# Designing a minibinder against a BIG2 domain-containing protein

The target was a protein containing a BIG2 domain, a bacterial immunoglobulin-like fold, and the sequence used may be only part of the whole. Its site combined β-strands and loops rich in nonpolar side chains. The binder was a 93-residue miniprotein. Every structure and outcome here came from prediction, so effects on binding are informed estimates rather than measurements.

Target sequence: MMADTFKIYKEDTVIVEGASPLSITGVAANTQISAGTYKATRVKDNKESDKVDIPGFKTLPIAVTGVTLNKTTLAKIVGETEKLTATVVPANATDKTVTWTTSDAKIATVGADGTVKAIVGGSATITAKAGTKSATCEVTVKTAE

Starting binder: MSEEERRRIKEELRKVAEKMSASAQKAIEIMFKRDSEEMYESFLQMLESIKKDKNAAEYAPYFLMLMGGEVYLFFLDEEDLKFVDEIIKILKQ

Folding the sequences together gives this model.
Amino acid sequence: MMADTFKIYKEDTVIVEGASPLSITGVAANTQISAGTYKATRVKDNKESDKVDIPGFKTLPIAVTGVTLNKTTLAKIVGETEKLTATVVPANATDKTVTWTTSDAKIATVGADGTVKAIVGGSATITAKAGTKSATCEVTVKTAE
Amino acid sequence: MSEEERRRIKEELRKVAEKMSASAQKAIEIMFKRDSEEMYESFLQMLESIKKDKNAAEYAPYFLMLMGGEVYLFFLDEEDLKFVDEIIKILKQ
């Protein structure tokens, strides 16, 4: 006894067919797809059923897999600033928001745009985080002469 | 959801899957392979939708698993539908 097979339609064109499971490629991530955009039929004993609307669904986001910084160390004098640049991968991640923190804001601060400001002599670690991934930059601050 | 909760959910779902069709077993294993919280939430939402559609079992039961940029279509047979409530309970712990 052979298992049932299936056909998936978009706009009356078969886009994939075969035994379950089937996969559809080329659908945008994090996108609402309306009910009936895709239709399915079941093929049993060489007889194809009527088309049935596939319910609406939302595709999942593309997760961040890594974060890197343009610099992993900085040496600065009190009062100097430098903008760190974070690169989030993959480039098409759905949410590429980067949040910035400092281990010691008394020594060095970091703004929402990645701008580091040296405040007082010492060392601090700046962390950029996107999703569950992070990268760090070690900042050493010296007093002016 | 914690890593321990996901591990427990996987163990419970495997037990249920052993009683289901080969297609349903594949669906559950693909979900385990991707193992993201968003995927478990999407799976739960789809099962809730199937439960609400009284006609799902009569015509061509379908469920849809969504995994970031990839769309998998799993067709449950009538016997698999008996386990939908049990799976929902496991996912909602």

## The paired strands

In the starting model, the binder's second strand ran alongside the target's, with backbone hydrogen bonds from binder Val71 and Leu73 to target Ile24 and Leu22. Binder Phe75 lay among target Phe6, Ile8, Ser20, Leu22 and Ala40. Each round edited the current lead, the best design so far.

Round 1 tried Ser23Asn/Leu73Asp and scored far below the start. Binder Ser23 had hydrogen-bonded to target Ser20, while Leu73 had rested against target Ile8, Ile24 and Ile54. The variant could not be placed reliably. Burying a carboxylate among three isoleucines would be costly, making Asp73 the likelier culprit.

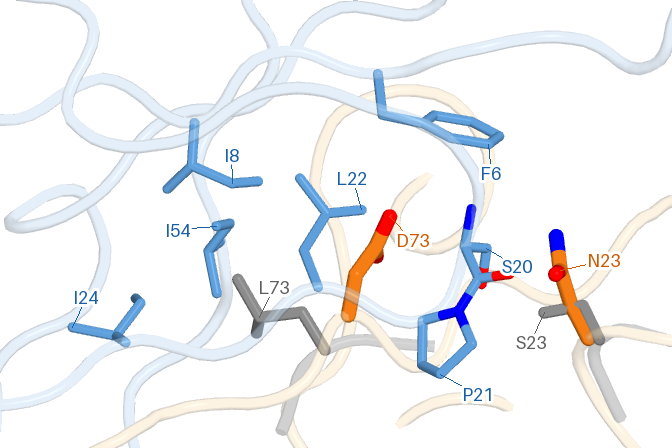
Leu73Asp and Ser23Asn laid onto the earlier pose near target Ile8, Ser20, Ile24 and Ile54, with old side chains gray, new ones orange and target residues blue. Here and below, any dashes link polar atoms that lie close in one sampled model; the description keeps to bonds found in a majority of the models.

Tyr62Lys/Gly68Ile/Leu73Ile, in round 2, scored far above the start and became the current lead. Ile73 kept the backbone bond and the contacts with target Ile8 and Ile54, though not Ile24. Binder positions 62 and 68 made no lasting contact before or after. The pose shifted, bringing binder Tyr59 to target Lys47 and Ser49, and binder Pro61 to target Phe6. Isoleucine's β-branched side chain favors strands and may have helped, but the three edits cannot be separated.

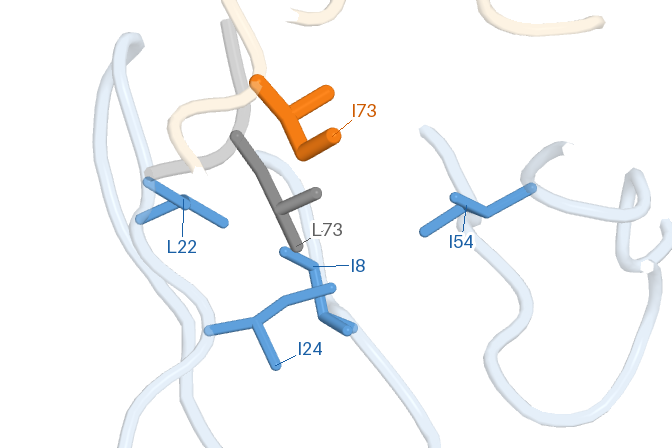
Leu73Ile beside target Ile8, Leu22, Ile24 and Ile54.

## Around the binder's phenylalanines

Round 3, Phe63Ile/Phe75Met, scored far below the current lead. Ile63, on the binder's first strand, still touched target Ile54 but lost Pro55. Met75 kept target Phe6 and Ser20 but lost Leu22 and Ala40. Both replacements were hydrophobic, yet apparently neither covered as much surface as a ring.

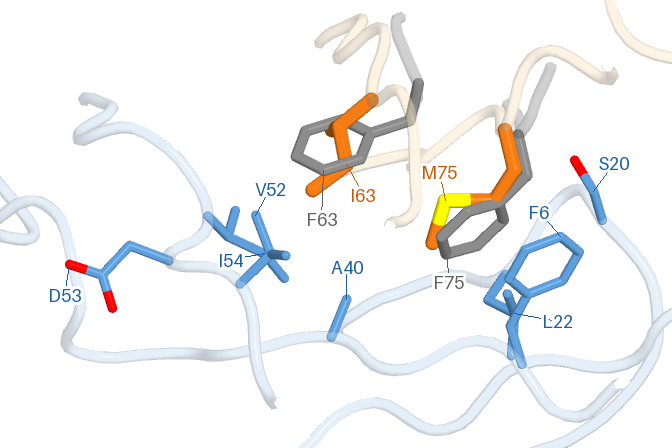
Phe75Met and Phe63Ile with target Phe6, Leu22, Ala40 and Ile54.

In round 4, Val71Gln/Glu78Tyr also came in far below. Gln71 retained valine's backbone bond and its contacts with target Ile24 and Phe57, but put a polar amide in nonpolar surroundings. Tyr78, in the binder's fourth helix, gave up a salt bridge to target Lys44 and only grazed target Arg42. Either change could have been costly.

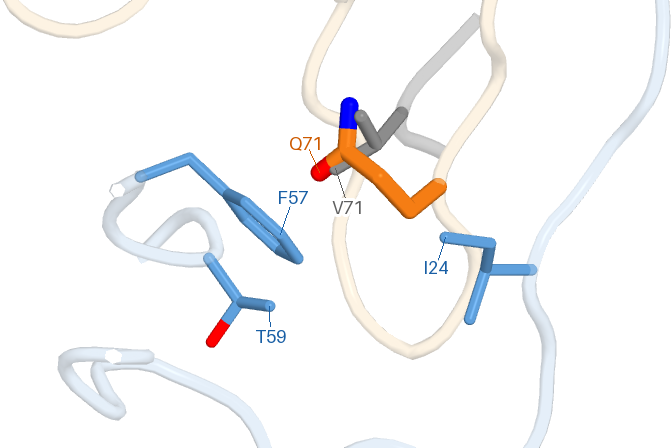
Val71Gln near target Ile24, Phe57 and Thr59.

Phe74Asn/Phe75Val followed in round 5 and scored far below the current lead. The edits removed the ring against target Pro21 and the ring reaching target Phe6, Leu22 and Ala40. No dependable pose emerged, plausibly because so much nonpolar surface had gone from the strand's end.

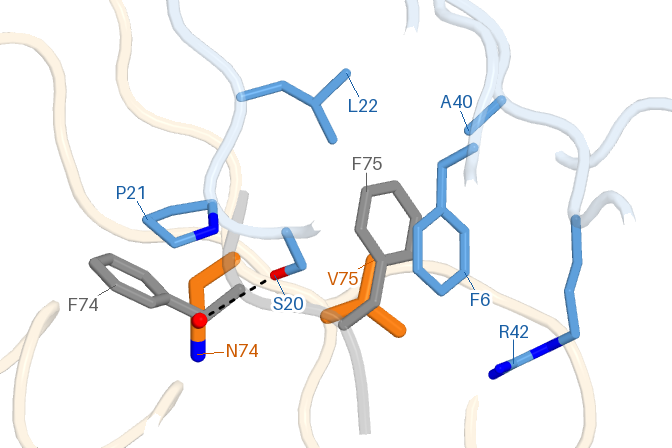
Phe75Val and Phe74Asn with target Phe6, Pro21, Leu22 and Ala40.

Round 6 combined Phe63His/Val71Ala/Phe75Thr, which landed far below as well. The original side chains had covered target Ile54 and Pro55, Ile24 and Phe57, and the pocket by Phe6, respectively. Each became smaller or more polar, and the model could not settle on a placement.

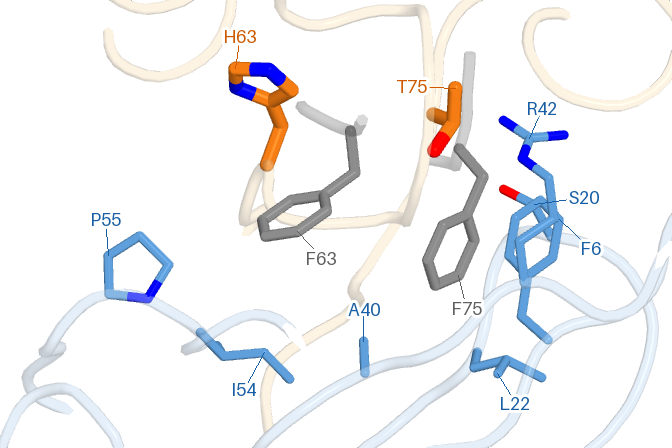
Phe75Thr and Phe63His near target Phe6, Leu22, Ile54 and Pro55.

With Glu70Phe/Phe75Trp, round 7 scored far below the current lead. Binder Glu70 had leaned on target Thr25 at the start of the second strand, and Phe75 had occupied the pocket further along. With larger aromatics at both places, the pose was too uncertain to read contacts from.

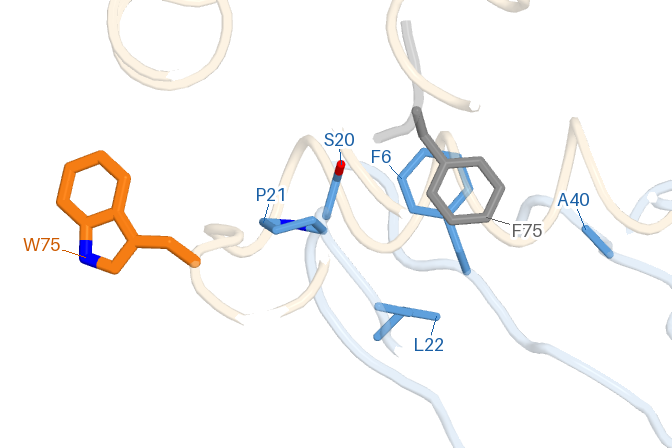
Phe75Trp laid onto the earlier pose among target Phe6, Ser20, Leu22 and Ala40.

Round 8 tested Glu70Gln/Phe75Trp and scored below the current lead. Gln70 stayed against target Thr25, and Trp75 kept all of phenylalanine's partners. Elsewhere, binder Pro61 left target Phe6, binder Met67 left target Phe57, and the salt bridge to target Lys44 disappeared. The larger ring may have nudged its neighbors aside. This variant differed from round 7's only at position 70, so alongside Trp75, glutamine was better tolerated there than phenylalanine.

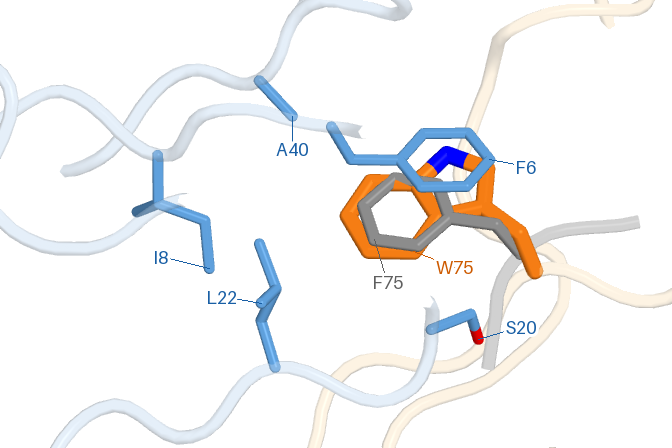
Phe75Trp among target Phe6, Ile8, Leu22 and Ala40.

Ser23Asn/Phe63Leu scored far below in round 9. Binder Asn23 preserved serine's hydrogen bond to target Ser20, whereas Leu63 lost both target Ile54 and Pro55. Binder Met65 and Ile73 also let go of that patch, suggesting that the ring at 63 had helped seat the strands in this pose.

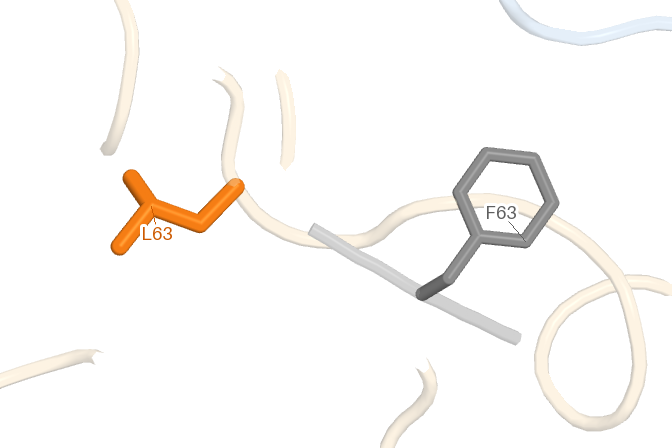
Phe63Leu, with the old binder laid onto the new pose and no target residue near enough to draw.

Round 10 brought Glu70Met/Phe75Leu and a score far below the current lead. The edits replaced the carboxylate beside target Thr25 and the ring beside target Phe6, and left no trustworthy pose. As in round 3, an aliphatic side chain may have been a poor substitute at 75, though it was not tested alone.

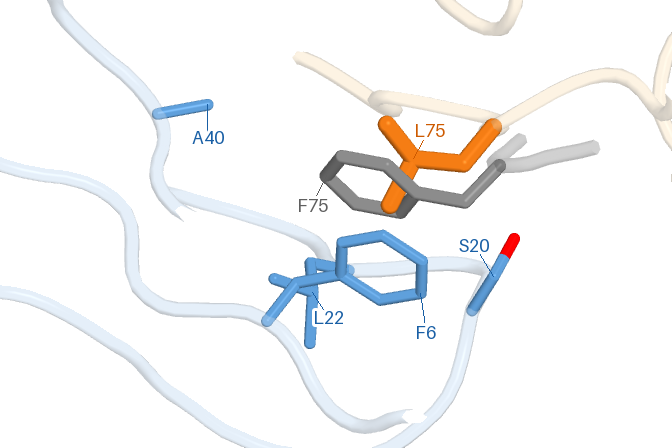
Phe75Leu with target Phe6, Ser20, Leu22 and Ala40.

## The first strand and its flanking loops

Round 11, Ala60Pro/Leu66Pro, scored above the current lead and took its place. Ala60, in the binder loop before the first strand, had only skimmed the target, whereas Pro60 nestled against target Phe6 and Arg42. Leu66 had made no lasting contact, and Pro66 just brushed target residues Phe57 to Leu60. The pose shifted again: binder Lys26 and Ile30 met target Pro21, and binder Ser23 now bonded to the backbone of target Ser20. Proline restricts the backbone, so either edit may have steadied a useful shape.

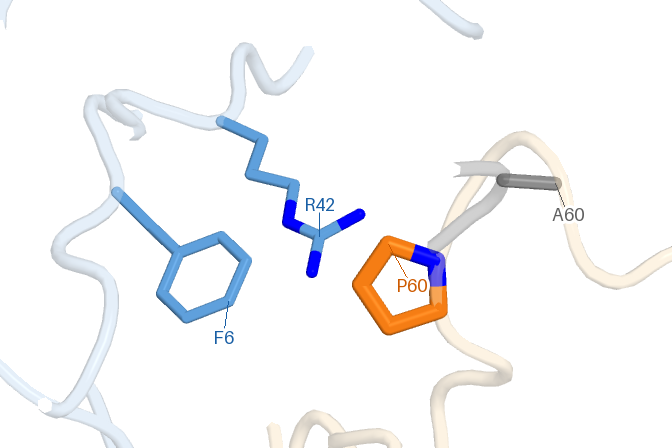
Ala60Pro beside target Phe6 and Arg42, with the old binder laid onto the new pose.

In round 12, Lys62Glu/Met67Ile/Val71Asn scored far below this new lead. Binder Lys62 had come to rest on target Pro55, a contact Glu62 lacked. Ile67 lost methionine's backbone bond to target Leu60. Asn71 kept the strand pairing but lost its side-chain contacts with target Ile24 and Phe57. The pose moved, and intact pairing at 71 was evidently not enough to offset these losses.

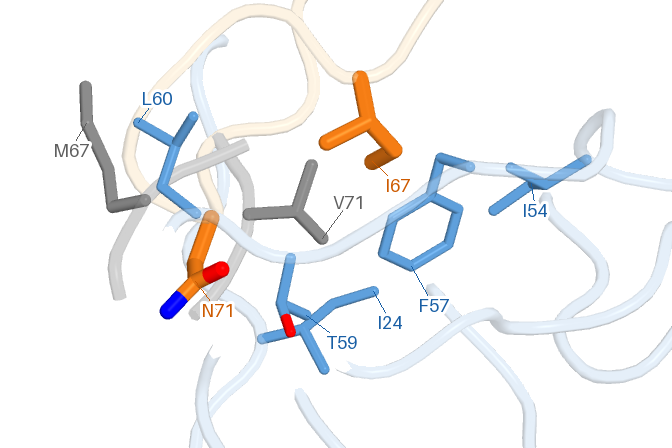
Val71Asn and Met67Ile near target Ile24, Phe57 and Leu60.

Lys62Phe/Val71Ala, round 13, fell far below the current lead. Phe62 touched target Ile54 as well as Pro55, but binder Leu64 lost Pro55. Ala71 kept its backbone bond and target Phe57, yet no longer rested against target Ile24. Removing two methyl groups probably left a gap that the new ring elsewhere could not make up for.

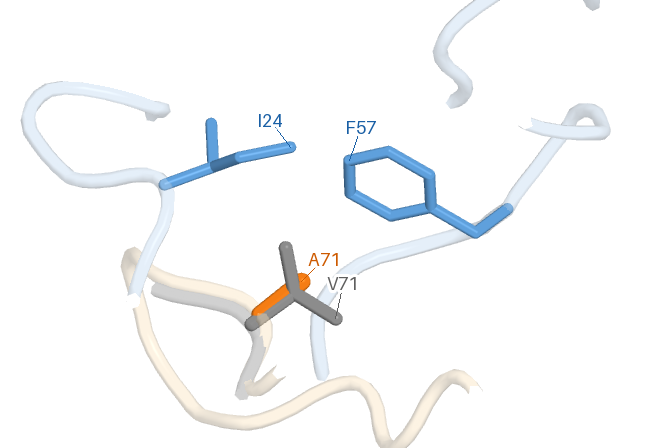
Val71Ala with target Ile24 and Phe57.

## Along the second strand

Round 14 introduced Met67Thr/Glu70Gly/Ile73Leu and scored far below the current lead. Thr67 kept the backbone bond to target Leu60, and Leu73 added target Ile8 to its partners. Gly70 lost glutamate's hydrogen bond to target Ser23 and its contact with target Thr25. Binder Tyr59 and Pro60 both left target Arg42, hinting at a disturbed fit beyond the edited sites.

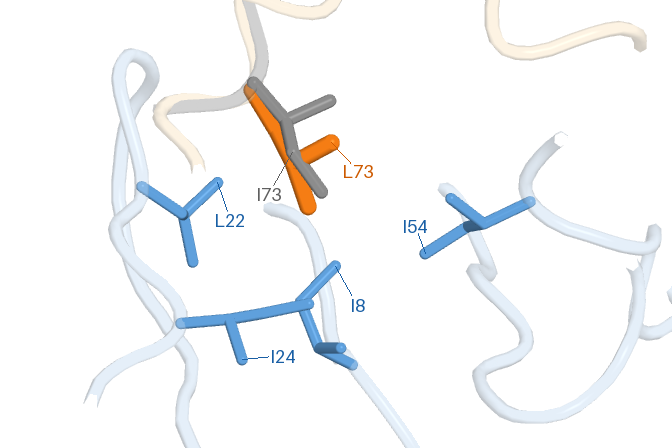
Ile73Leu among target Ile8, Leu22, Ile24 and Ile54.

For Glu11Arg/Glu58Asp/Ile73Leu, in round 15, the score was below the current lead's. Binder position 11, in the first helix, made no steady contact, and Asp58 lost only a glancing touch with target Arg42. Leu73 matched isoleucine's contacts with target Leu22, Ile24 and Ile54. The contacts therefore explained little, although a preference for β-branching at 73 would fit rounds 2 and 14 too.

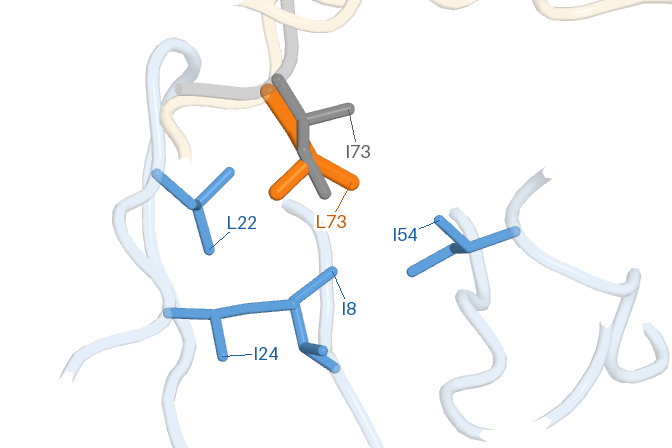
Ile73Leu beside target Ile8, Leu22, Ile24 and Ile54.

Round 16, Arg34Ile/Glu70Gly, scored about level with the current lead, which was retained. Arg34, in the binder's second helix, had only grazed target Leu60, and Ile34 made no lasting contact. Gly70 again lost target Ser23 and Thr25, while binder Ile68 gained target Leu60. Glutamate's contacts thus seemed dispensable, pointing toward the other two edits in round 14.

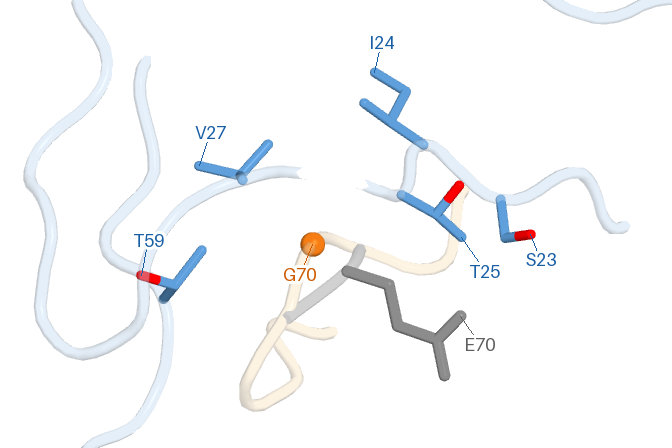
Glu70Gly near target Ser23, Ile24, Thr25 and Val27.

Lys62Ile/Pro66Met/Val71Phe scored far below the current lead in round 17. Ile62 lost target Pro55, and Met66 lost proline's light touch on the target loop. Phe71 kept valine's contacts and reached target Tyr38, but binder Lys26 left target Pro21. The bulky ring or the loss of proline's rigidity may have altered the seating.

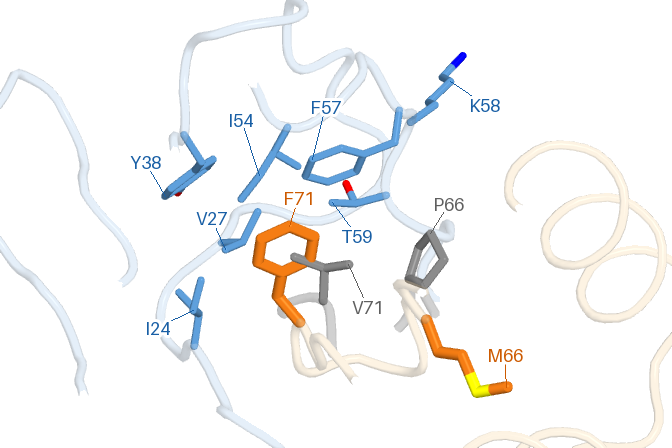
Val71Phe and Pro66Met near target Ile24, Tyr38, Phe57 and Thr59.

## The whole interface

The best design was that of round 11, carrying Ala60Pro/Tyr62Lys/Leu66Pro/Gly68Ile/Leu73Ile. It scored far above the start, and its interface was predicted with confidence.

Final binder: MSEEERRRIKEELRKVAEKMSASAQKAIEIMFKRDSEEMYESFLQMLESIKKDKNAAEYPPKFLMPMIGEVYIFFLDEEDLKFVDEIIKILKQ

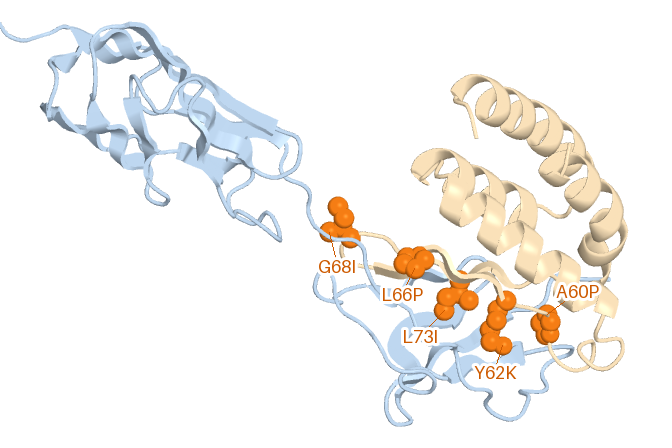
The final complex, with the target pale blue, the binder pale orange and side chains that differ from the start as orange spheres.

## What this target wants

The predictions favored a binder that extends the target's sheet, with backbone bonds from binder Val71 and Ile73 to target Ile24 and Leu22, and from binder Met67 and Gly69 to the adjoining loops. The preferred side chains were hydrophobic and closely sized: valine at 71 against target Ile24 and Phe57, isoleucine at 73 against target Ile24 and Ile54, and phenylalanine at 75 in the pocket by target Phe6.

Around that core, the best model placed binder Pro60 against target Phe6 and Arg42, binder Lys62 and Leu64 over target Pro55, and the binder's second helix over target Pro21. Proline at 60 and 66 was favored as a pair, while position 70 could do without a side chain.

The predictions argued against polar groups at 71 or 73, resizing 71, and replacing Phe75, where tryptophan did least badly. Replacing Phe63 also fared poorly in the pose where it touched the target. Since edits always came in combination, these preferences rest on patterns across rounds.